The target was a heme-degrading domain-containing protein from Saccharospirillaceae, or possibly one domain of it.

Target sequence: MNPDIVSLDTLLKQESDLQFTQFDHTTGWALGELLHQRALQKQVALVIEVFAFQQVIYRVATAGAQPEQHHWVERKRASVLRFGHSTYFLGQSHAARGKVFEEKDYIDARVYAGHGGGFPLRLRNMGVIGAVTVSGLPQEEDHQWVVDALTTLLG

Starting minibinder: MITFEDLLQHPEVKALLAEVREANGAGKDGKGPFRARIKALMKLIRKLIREDQNRNRKSRHDDRR

Co-folded model of the target and the binder:
Amino acid sequence: MNPDIVSLDTLLKQESDLQFTQFDHTTGWALGELLHQRALQKQVALVIEVFAFQQVIYRVATAGAQPEQHHWVERKRASVLRFGHSTYFLGQSHAARGKVFEEKDYIDARVYAGHGGGFPLRLRNMGVIGAVTVSGLPQEEDHQWVVDALTTLLG
Amino acid sequence: MITFEDLLQHPEVKALLAEVREANGAGKDGKGPFRARIKALMKLIRKLIREDQNRNRKSRHDDRR
């Protein structure tokens, strides 16, 4: 039984469609700011990170964010950078097969997460160059906020 | 108070978003530099947020008659 087959195809299509042709520190900063401003205006407690070129470009926590959410962001980032997929796809694709991403014998659950909120930053001609990651909402909403911000910039 | 969705539907924001997306789709050979459009977009968003905040503050003070 696989009720999420169409949903998984949608998640992969997001990753295929939401690619940059150019990306520098200014782009990363702007992506972080879009998420930040939305969180401020909606009064959401969120940790936001844009990581690219092997460094943090943007990291912020809004009022009410908890230290554990920074740990979630780092684990989601690690999964995106290692596996090249959104963390929602990683979790949902394993669940569709009756598996749990973090229970694989080669996955250290202290380091990686398969829960929505991390998304690969891709350049069409180079592949994955980083990750944009949030933590603080239910995982489906964490994922959608990242997709919304990328869609805002990329269409 | 302006919502984030209302902000994204603002005519000037929509025009700049279209330019950002066009520059991304055209790659390095597109019209105007992608970076410059990104900067202009964020400047406009911050400006509109600030103006909305100022409007709400002035409205409260003007009710003191």
């Amino acid at each position: 039984m696989n009720p999420d087959i169409v949903s998984l195809d949608t998640l992969l299509k997001q990753e295929s469609d939401l690619q940059f042709t150019q990306f520098d520190h200014t782009t990363g900063w702007a992506l972080g700011e879009l998420l930040h401003q939305r969180a401020l205006q909606k009064q959401v407690a969120l940790v936001i990170e844009v990581f690219a070129f092997q460094q943090v470009i943007y990291r912020v926590a809004t009022a009410g964010a908890q230290p554990e959410q920074h740990h979630w962001v780092e684990r989601k980032r690690a999964s995106v950078l290692r596996f090249g997929h959104s963390t929602y796809f990683l979790g949902q694709s394993h669940a569709a097969r009756g598996k749990v991403f973090e229970e694989k014998d080669y996955i250290d659950a202290r380091v990686y997460a398969g829960h929505g909120g991390g998304f690969p930053l891709r350049l069409r001609n180079m592949g994955v160059i980083g990750a944009v990651t949030v933590s603080g909402l239910p995982q489906e909403e964490d994922h959608q906020w990242v997709v919304d911000a990328l869609t805002t910039l990329l269409g | 108070m302006i919502t984030f969705e209302d902000l994204l539907q603002h005519p000037e924001v929509k025009a700049l978003l279209a330019e950002v997306r066009e520059a991304n789709g055209a790659g390095k050979d597109g019209k105007g530099p992608f970076r410059a459009r990104i900067k202009a977009l964020m400047k406009l968003i911050r400006k509109l947020i600030r103006e909305d905040q100022n409007r709400n503050r002035k409205s409260r003070h003007d009710d003191r008659r």

Every structure and outcome described here was computed, and none was confirmed by experiment.

## Variant 1: position 17

With L17->F, the binder was predicted to bind far worse than the starting design. L17, in the binder's second helix, had packed against target T152, whereas the variant could not be placed reliably on the target. A rigid aromatic ring may have been too bulky there.

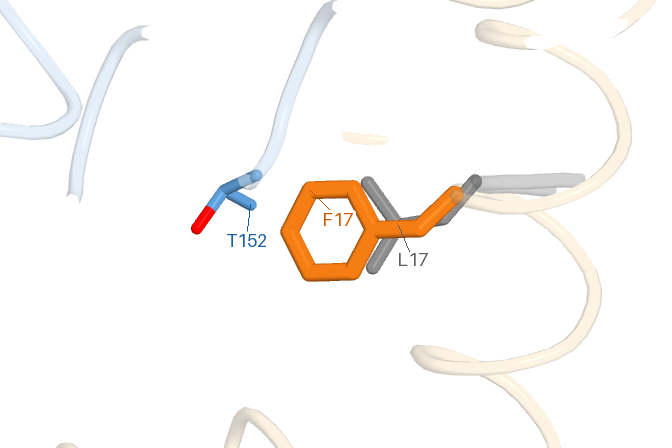
L17->F is shown beside target T152, with the old side chain gray, the new one orange and target residues blue. Only one of the repeated predictions is pictured each time, with dashes for its possible hydrogen bonds; the discussion ignores those that don't recur across predictions.

## Variant 2: positions 31 and 42

K31->R/M42->I brought a large decrease in predicted binding. Binder loop position 31 made no lasting contact either way, and I42, in the third helix, covered target W29, A30, E33 and L34 as methionine had. Binder N24 lost its hold on target Q19 and L154, though new contacts formed elsewhere. Neither change could be blamed individually.

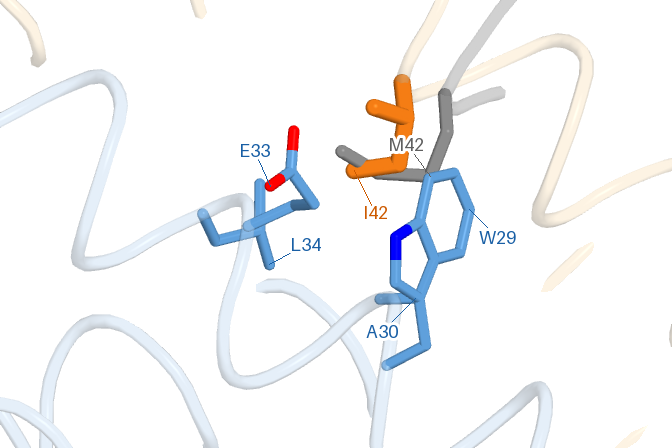
M42->I is shown with target W29, A30, E33 and L34.

## Variant 3: position 7

The L7->Y variant was predicted to perform worse than the starting design. L7, in the binder's first helix, had only grazed target Q41, and the larger tyrosine found no steady partner.

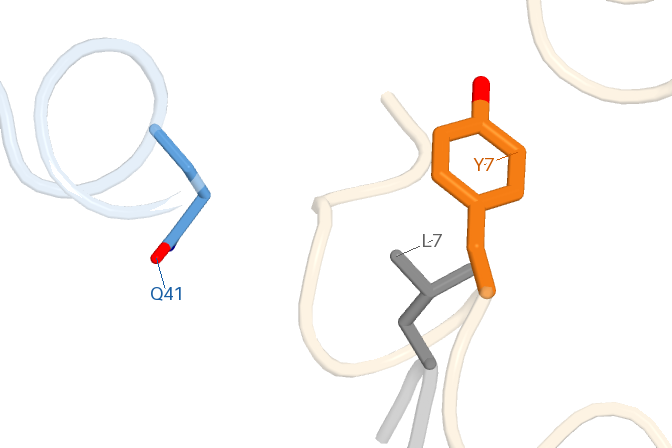
L7->Y is shown beside target Q41.

## Variant 4: position 7

With L7->T, the binder was expected to bind worse. Threonine also lost the light touch on target Q41. Since larger and smaller replacements both fell short, leucine may have helped the binder's own helices pack.

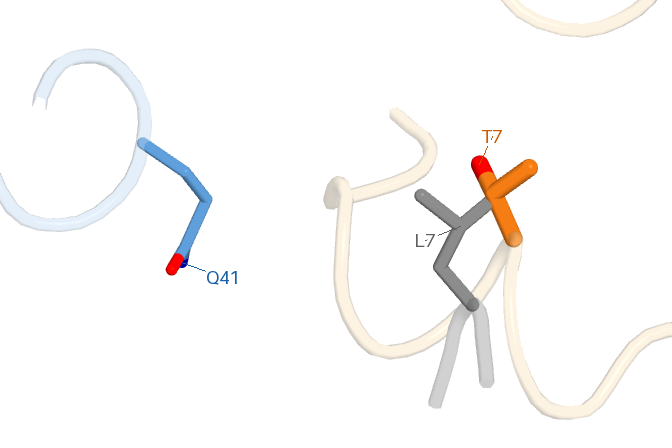
L7->T is shown beside target Q41.

## Variant 5: positions 31 and 53

Predicted binding fell steeply with K31->R/Q53->L. Binder R31 gained a backbone hydrogen bond to target Q22, while position 53, in the third helix, remained out of contact. These contacts did not explain the loss. Suspicion fell on K31->R, shared with variant 2, although it was never tested alone.

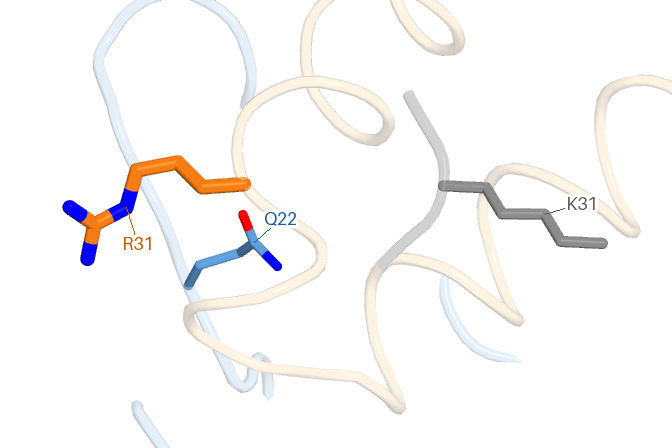
K31->R is shown near target Q22, with the old binder laid onto the new pose.

## Variant 6: positions 27, 28 and 35

The G27->Y/K28->H/R35->L variant was predicted to perform on par with the starting design and was not kept. The binder's loop lost G27's backbone hydrogen bond and K28's faint contact with target Q22. In the third helix, R35's salt bridge to target D24 and packing on T26 gave way to leucine packing on Q22, F23 and D24. New packing, including binder I38 against target T26 and T27, may have offset the lost polar bonds.

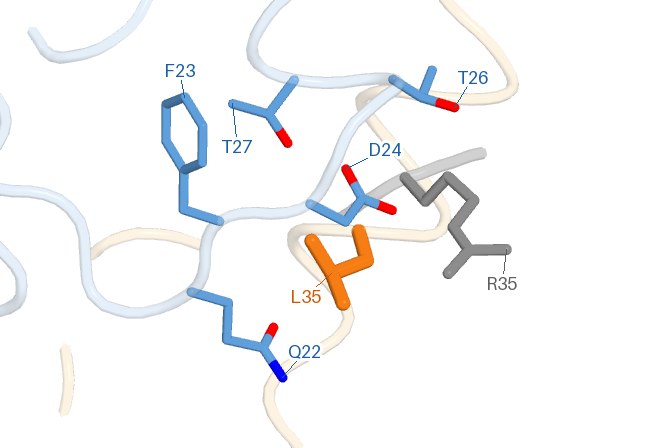
R35->L is shown with target Q22, F23, D24, T26 and T27.

## Variant 7: positions 21 and 34

With R21->I/F34->E, the binder was predicted to bind far worse, and no dependable complex emerged. R21, in the second helix, had hydrogen-bonded to the target's T152 backbone and lain against L154 and G155. F34, in the third, had packed on target F20, Q22 and T27. Losing a hydrogen-bonding side chain or putting charge on a packing surface could each have been responsible.

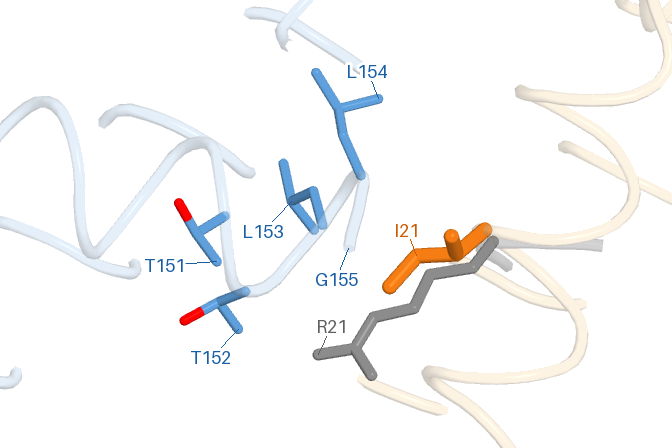
R21->I is shown beside target T151 to G155, with the variant laid onto the earlier design's pose.

## Variant 8: positions 25, 49 and 65

G25->R/I49->V/R65->Q increased predicted binding, and this became the best design so far. Binder positions 25, ending the second helix, and 65, in the tail, made no steady contact before or after. In the third helix, the shorter V49 only brushed target Q37 and Q41, where isoleucine had packed. The contacts left the gain unexplained.

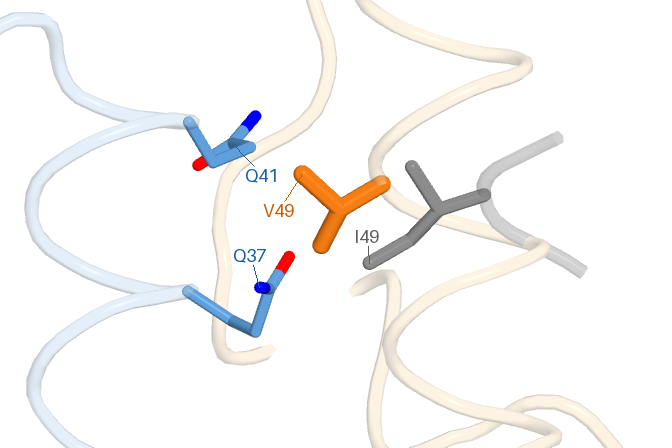
I49->V is shown with target Q37 and Q41.

## Variant 9: positions 17, 34 and 35

The L17->Y/F34->L/R35->Y variant was predicted to perform far worse than the best design so far, with no trustworthy binding position. Binder L17 had packed on target T152 and F34 on F20, Q22 and T27, while R35 had by then only skimmed D24 and T26. The ring at 17 echoed variant 1, but shrinking F34 or replacing R35 may also have mattered.

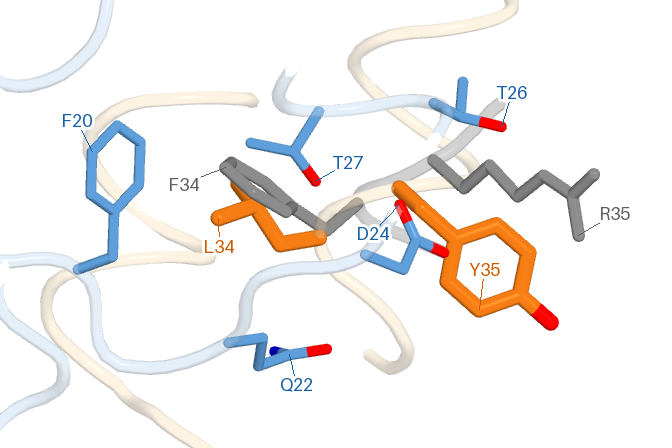
F34->L/R35->Y is shown with target F20, Q22, D24, T26 and T27.

## Variant 10: positions 23, 42 and 46

With A23->H/M42->W/R46->H, the binder was expected to bind far worse. Position 23, in the second helix, still just grazed target T21 and Q22. Binder W42 hydrogen-bonded to target E33 but lost methionine's contact with A30, and nearby H46 reduced a salt bridge with E33 to a hydrogen bond. Binder I2 also lost its backbone bond to target Q41. Tryptophan may have been too large to let the third helix settle.

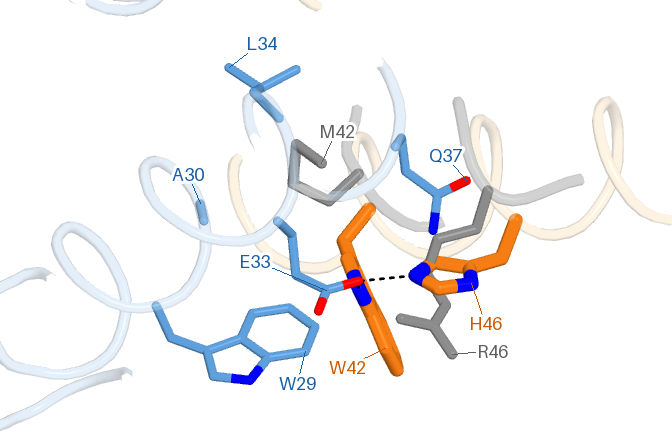
M42->W/R46->H is shown with target W29, A30, E33, L34 and Q37.

## Variant 11: position 38

I38->V decreased predicted binding. I38, in the binder's third helix, had lightly touched target T26, T27 and A30; valine no longer reached T27. Binder F4 also slipped off target Q37, although E5 gained a salt bridge to target R38. Valine was probably too short to fill this space.

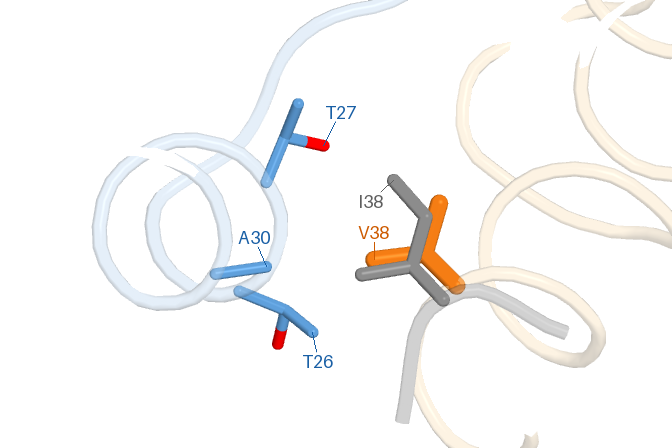
I38->V is shown with target T26, T27 and A30.

## Variant 12: positions 46 and 52

The R46->Y/D52->L variant was predicted to match the best design so far and was not kept. Binder Y46 traded the salt bridge with target E33 for a hydrogen bond and packing on W29, E33 and Q37. Farther along the third helix, L52 brushed target Q41, which aspartate had not steadily reached. Broader packing may have compensated for the lost charge pair.

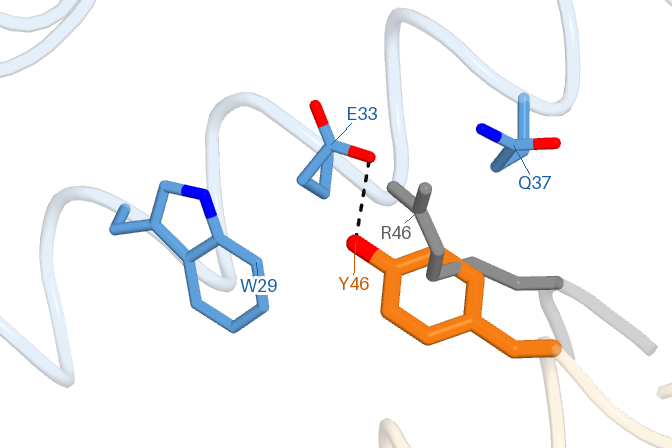
R46->Y is shown with target W29, E33 and Q37.

## Variant 13: position 42

With M42->I alone, the binder was predicted to bind better, making this the best design so far. I42 kept methionine's packing on target W29, A30 and E33 and added L34. Binder L7, A23 and I38 also engaged target Q41, Q22 and A30, respectively. The compact, branched side chain seemed to seat the helix more closely. This cast further suspicion on K31->R in variant 2, although the surrounding sequence differed.

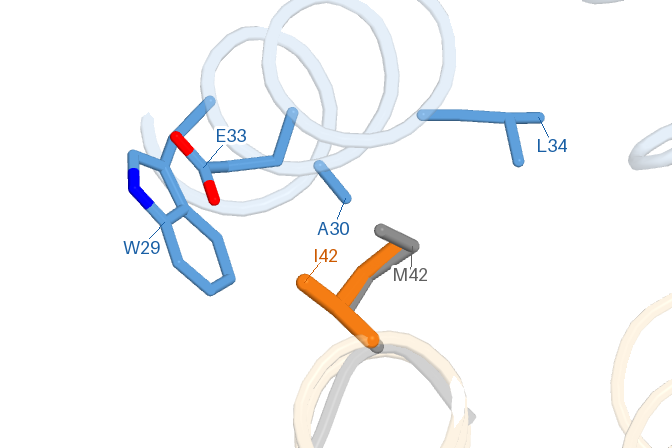
M42->I is shown with target W29, A30, E33 and L34.

## Variant 14: positions 4 and 8

Predicted binding dropped sharply with F4->I/L8->R, and the model found no convincing complex. In the binder's first helix, F4 had spread across target L34, Q37, R38 and Q41, also making a backbone hydrogen bond to Q41, while L8 had grazed T152. Either losing the broad ring or replacing a nonpolar side chain with a charged one could have unseated this helix.

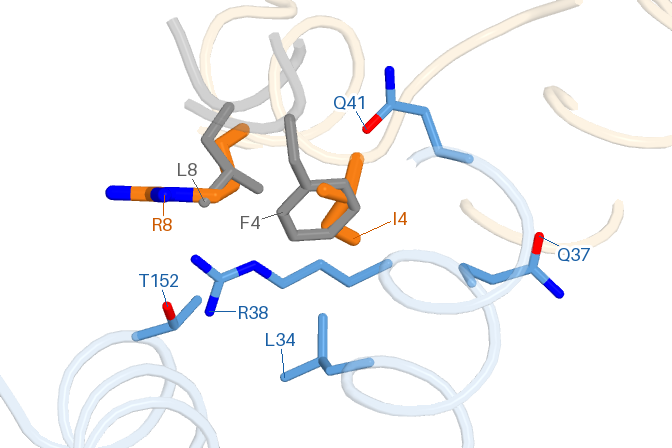
F4->I/L8->R is shown with target L34, Q37, R38, Q41 and T152.

## Variant 15: position 8

The L8->S variant was predicted to perform far worse than the best design so far. Serine lost the faint contact with target T152. Binder F4 also stopped packing on target Q37 and Q41, and L7 on Q41. Despite its little direct contact, L8 apparently supplied nonpolar bulk that positioned the first helix.

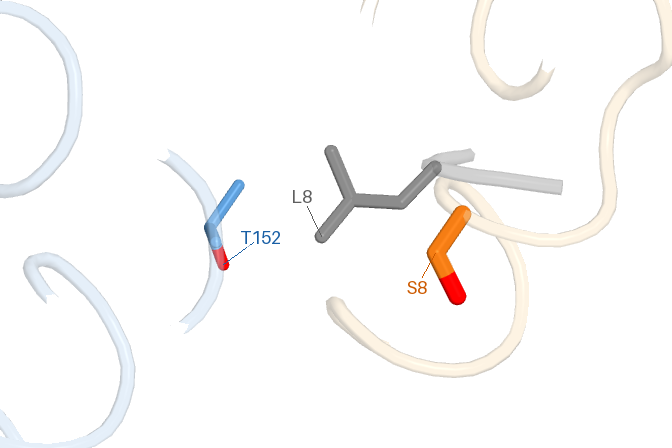
L8->S is shown beside target T152.

## Variant 16: positions 2, 20 and 21

With I2->V/V20->Y/R21->Q, the binder was expected to bind about equally well, and the changes were not kept. Near the binder's N terminus, V2 retained the backbone bond to target Q41. In the second helix, Y20 packed more fully on target L153, and Q21 preserved arginine's contacts with T152, L154 and G155, suggesting that charge was dispensable there. Contacts with target Q19, Q22 and T27 were lost elsewhere.

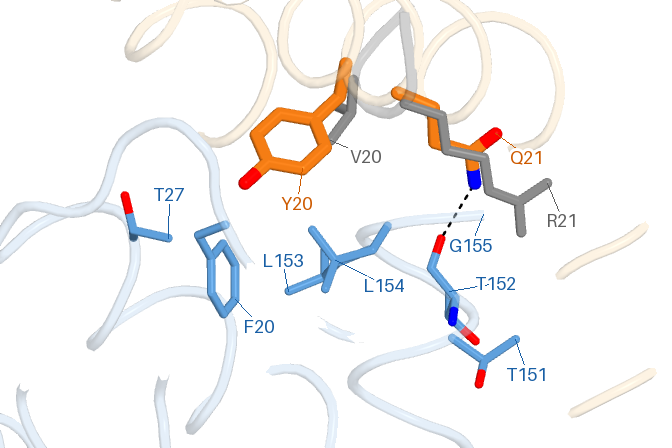
V20->Y/R21->Q is shown with target F20, T27 and T151 to G155.

## Variant 17: positions 3, 21 and 23

T3->P/R21->N/A23->M lowered predicted binding. Binder P3, just before the first helix, grazed target K42 as well as Q41. N21 still packed on target L154 and G155 but missed the T152 backbone, and M23 lost alanine's backbone bond to target Q22. Asparagine was plausibly too short to bond where glutamine and arginine had, though its share of the loss was not isolated.

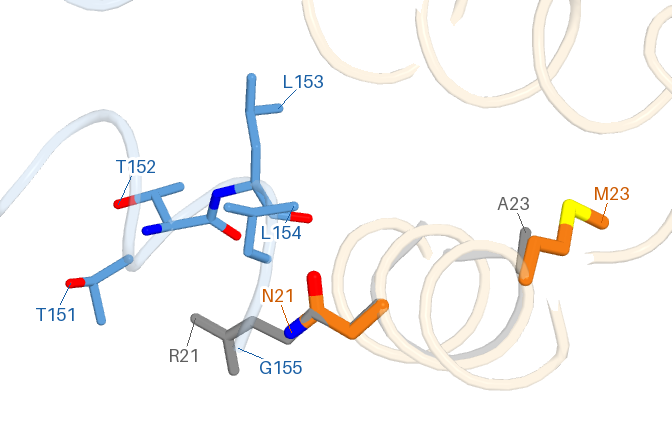
R21->N/A23->M is shown with target T151 to G155.

## Variant 18: positions 38 and 52

The I38->L/D52->S variant was predicted to outperform the best design so far and replaced it. Binder L38 kept the packing on target T27 and A30 but gave up L153. S52 hydrogen-bonded to target Q41, as D52 by then did, and binder L7 stopped packing there. The contacts did not explain the gain, though leucine and uncharged serine may have fitted with less strain.

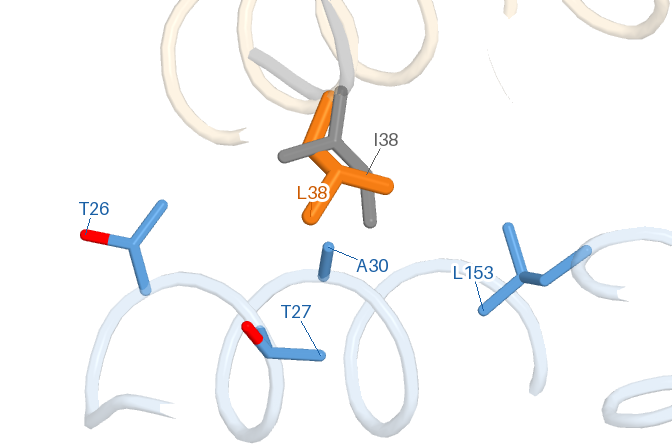
I38->L is shown with target T26, T27, A30 and L153.

## The final design

Variant 18 was the best overall, carrying G25->R/I38->L/M42->I/I49->V/D52->S/R65->Q. It was predicted to bind far better than the starting design, with a confidently modelled interface.

Final sequence: MITFEDLLQHPEVKALLAEVREANRAGKDGKGPFRARLKALIKLIRKLVRESQNRNRKSRHDDRQ

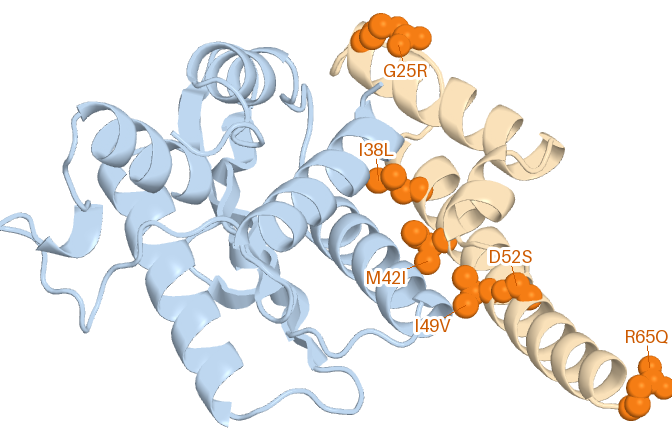
The whole final complex is shown with the target pale blue, the binder pale orange and side chains that differ from the start as orange spheres.

The predictions favored nonpolar packing along the target helix from T26 to Q41. Binder F4 covered target L34, Q37, R38 and Q41, and F34 lay on Q22 and T27, although neither ring was tested alone. Medium-sized aliphatic side chains suited binder positions 38 and 42, with isoleucine at 42 the only isolated improvement. Leucine was favored at binder positions 7, 8 and 17, the latter two against target T152.

Polar contacts framed this surface. Binder position 21 appeared to need a long hydrogen-bond donor, arginine or glutamine, to reach the target's T152 backbone. Binder N24 bonded to target Q19 and T21, and S52 to Q41. Salt bridges joined binder E5 to target R38 and K42, R35 to D24, and R46 to E33, though the last two seemed replaceable by packing.

The predictions disfavored aromatic rings at binder position 17, tyrosine or threonine at 7, polar side chains at 8 and valine at 38. Evidence from combined changes also argued, less firmly, against replacing F4 or F34, and against isoleucine or asparagine at 21, arginine at 31 and tryptophan at 42.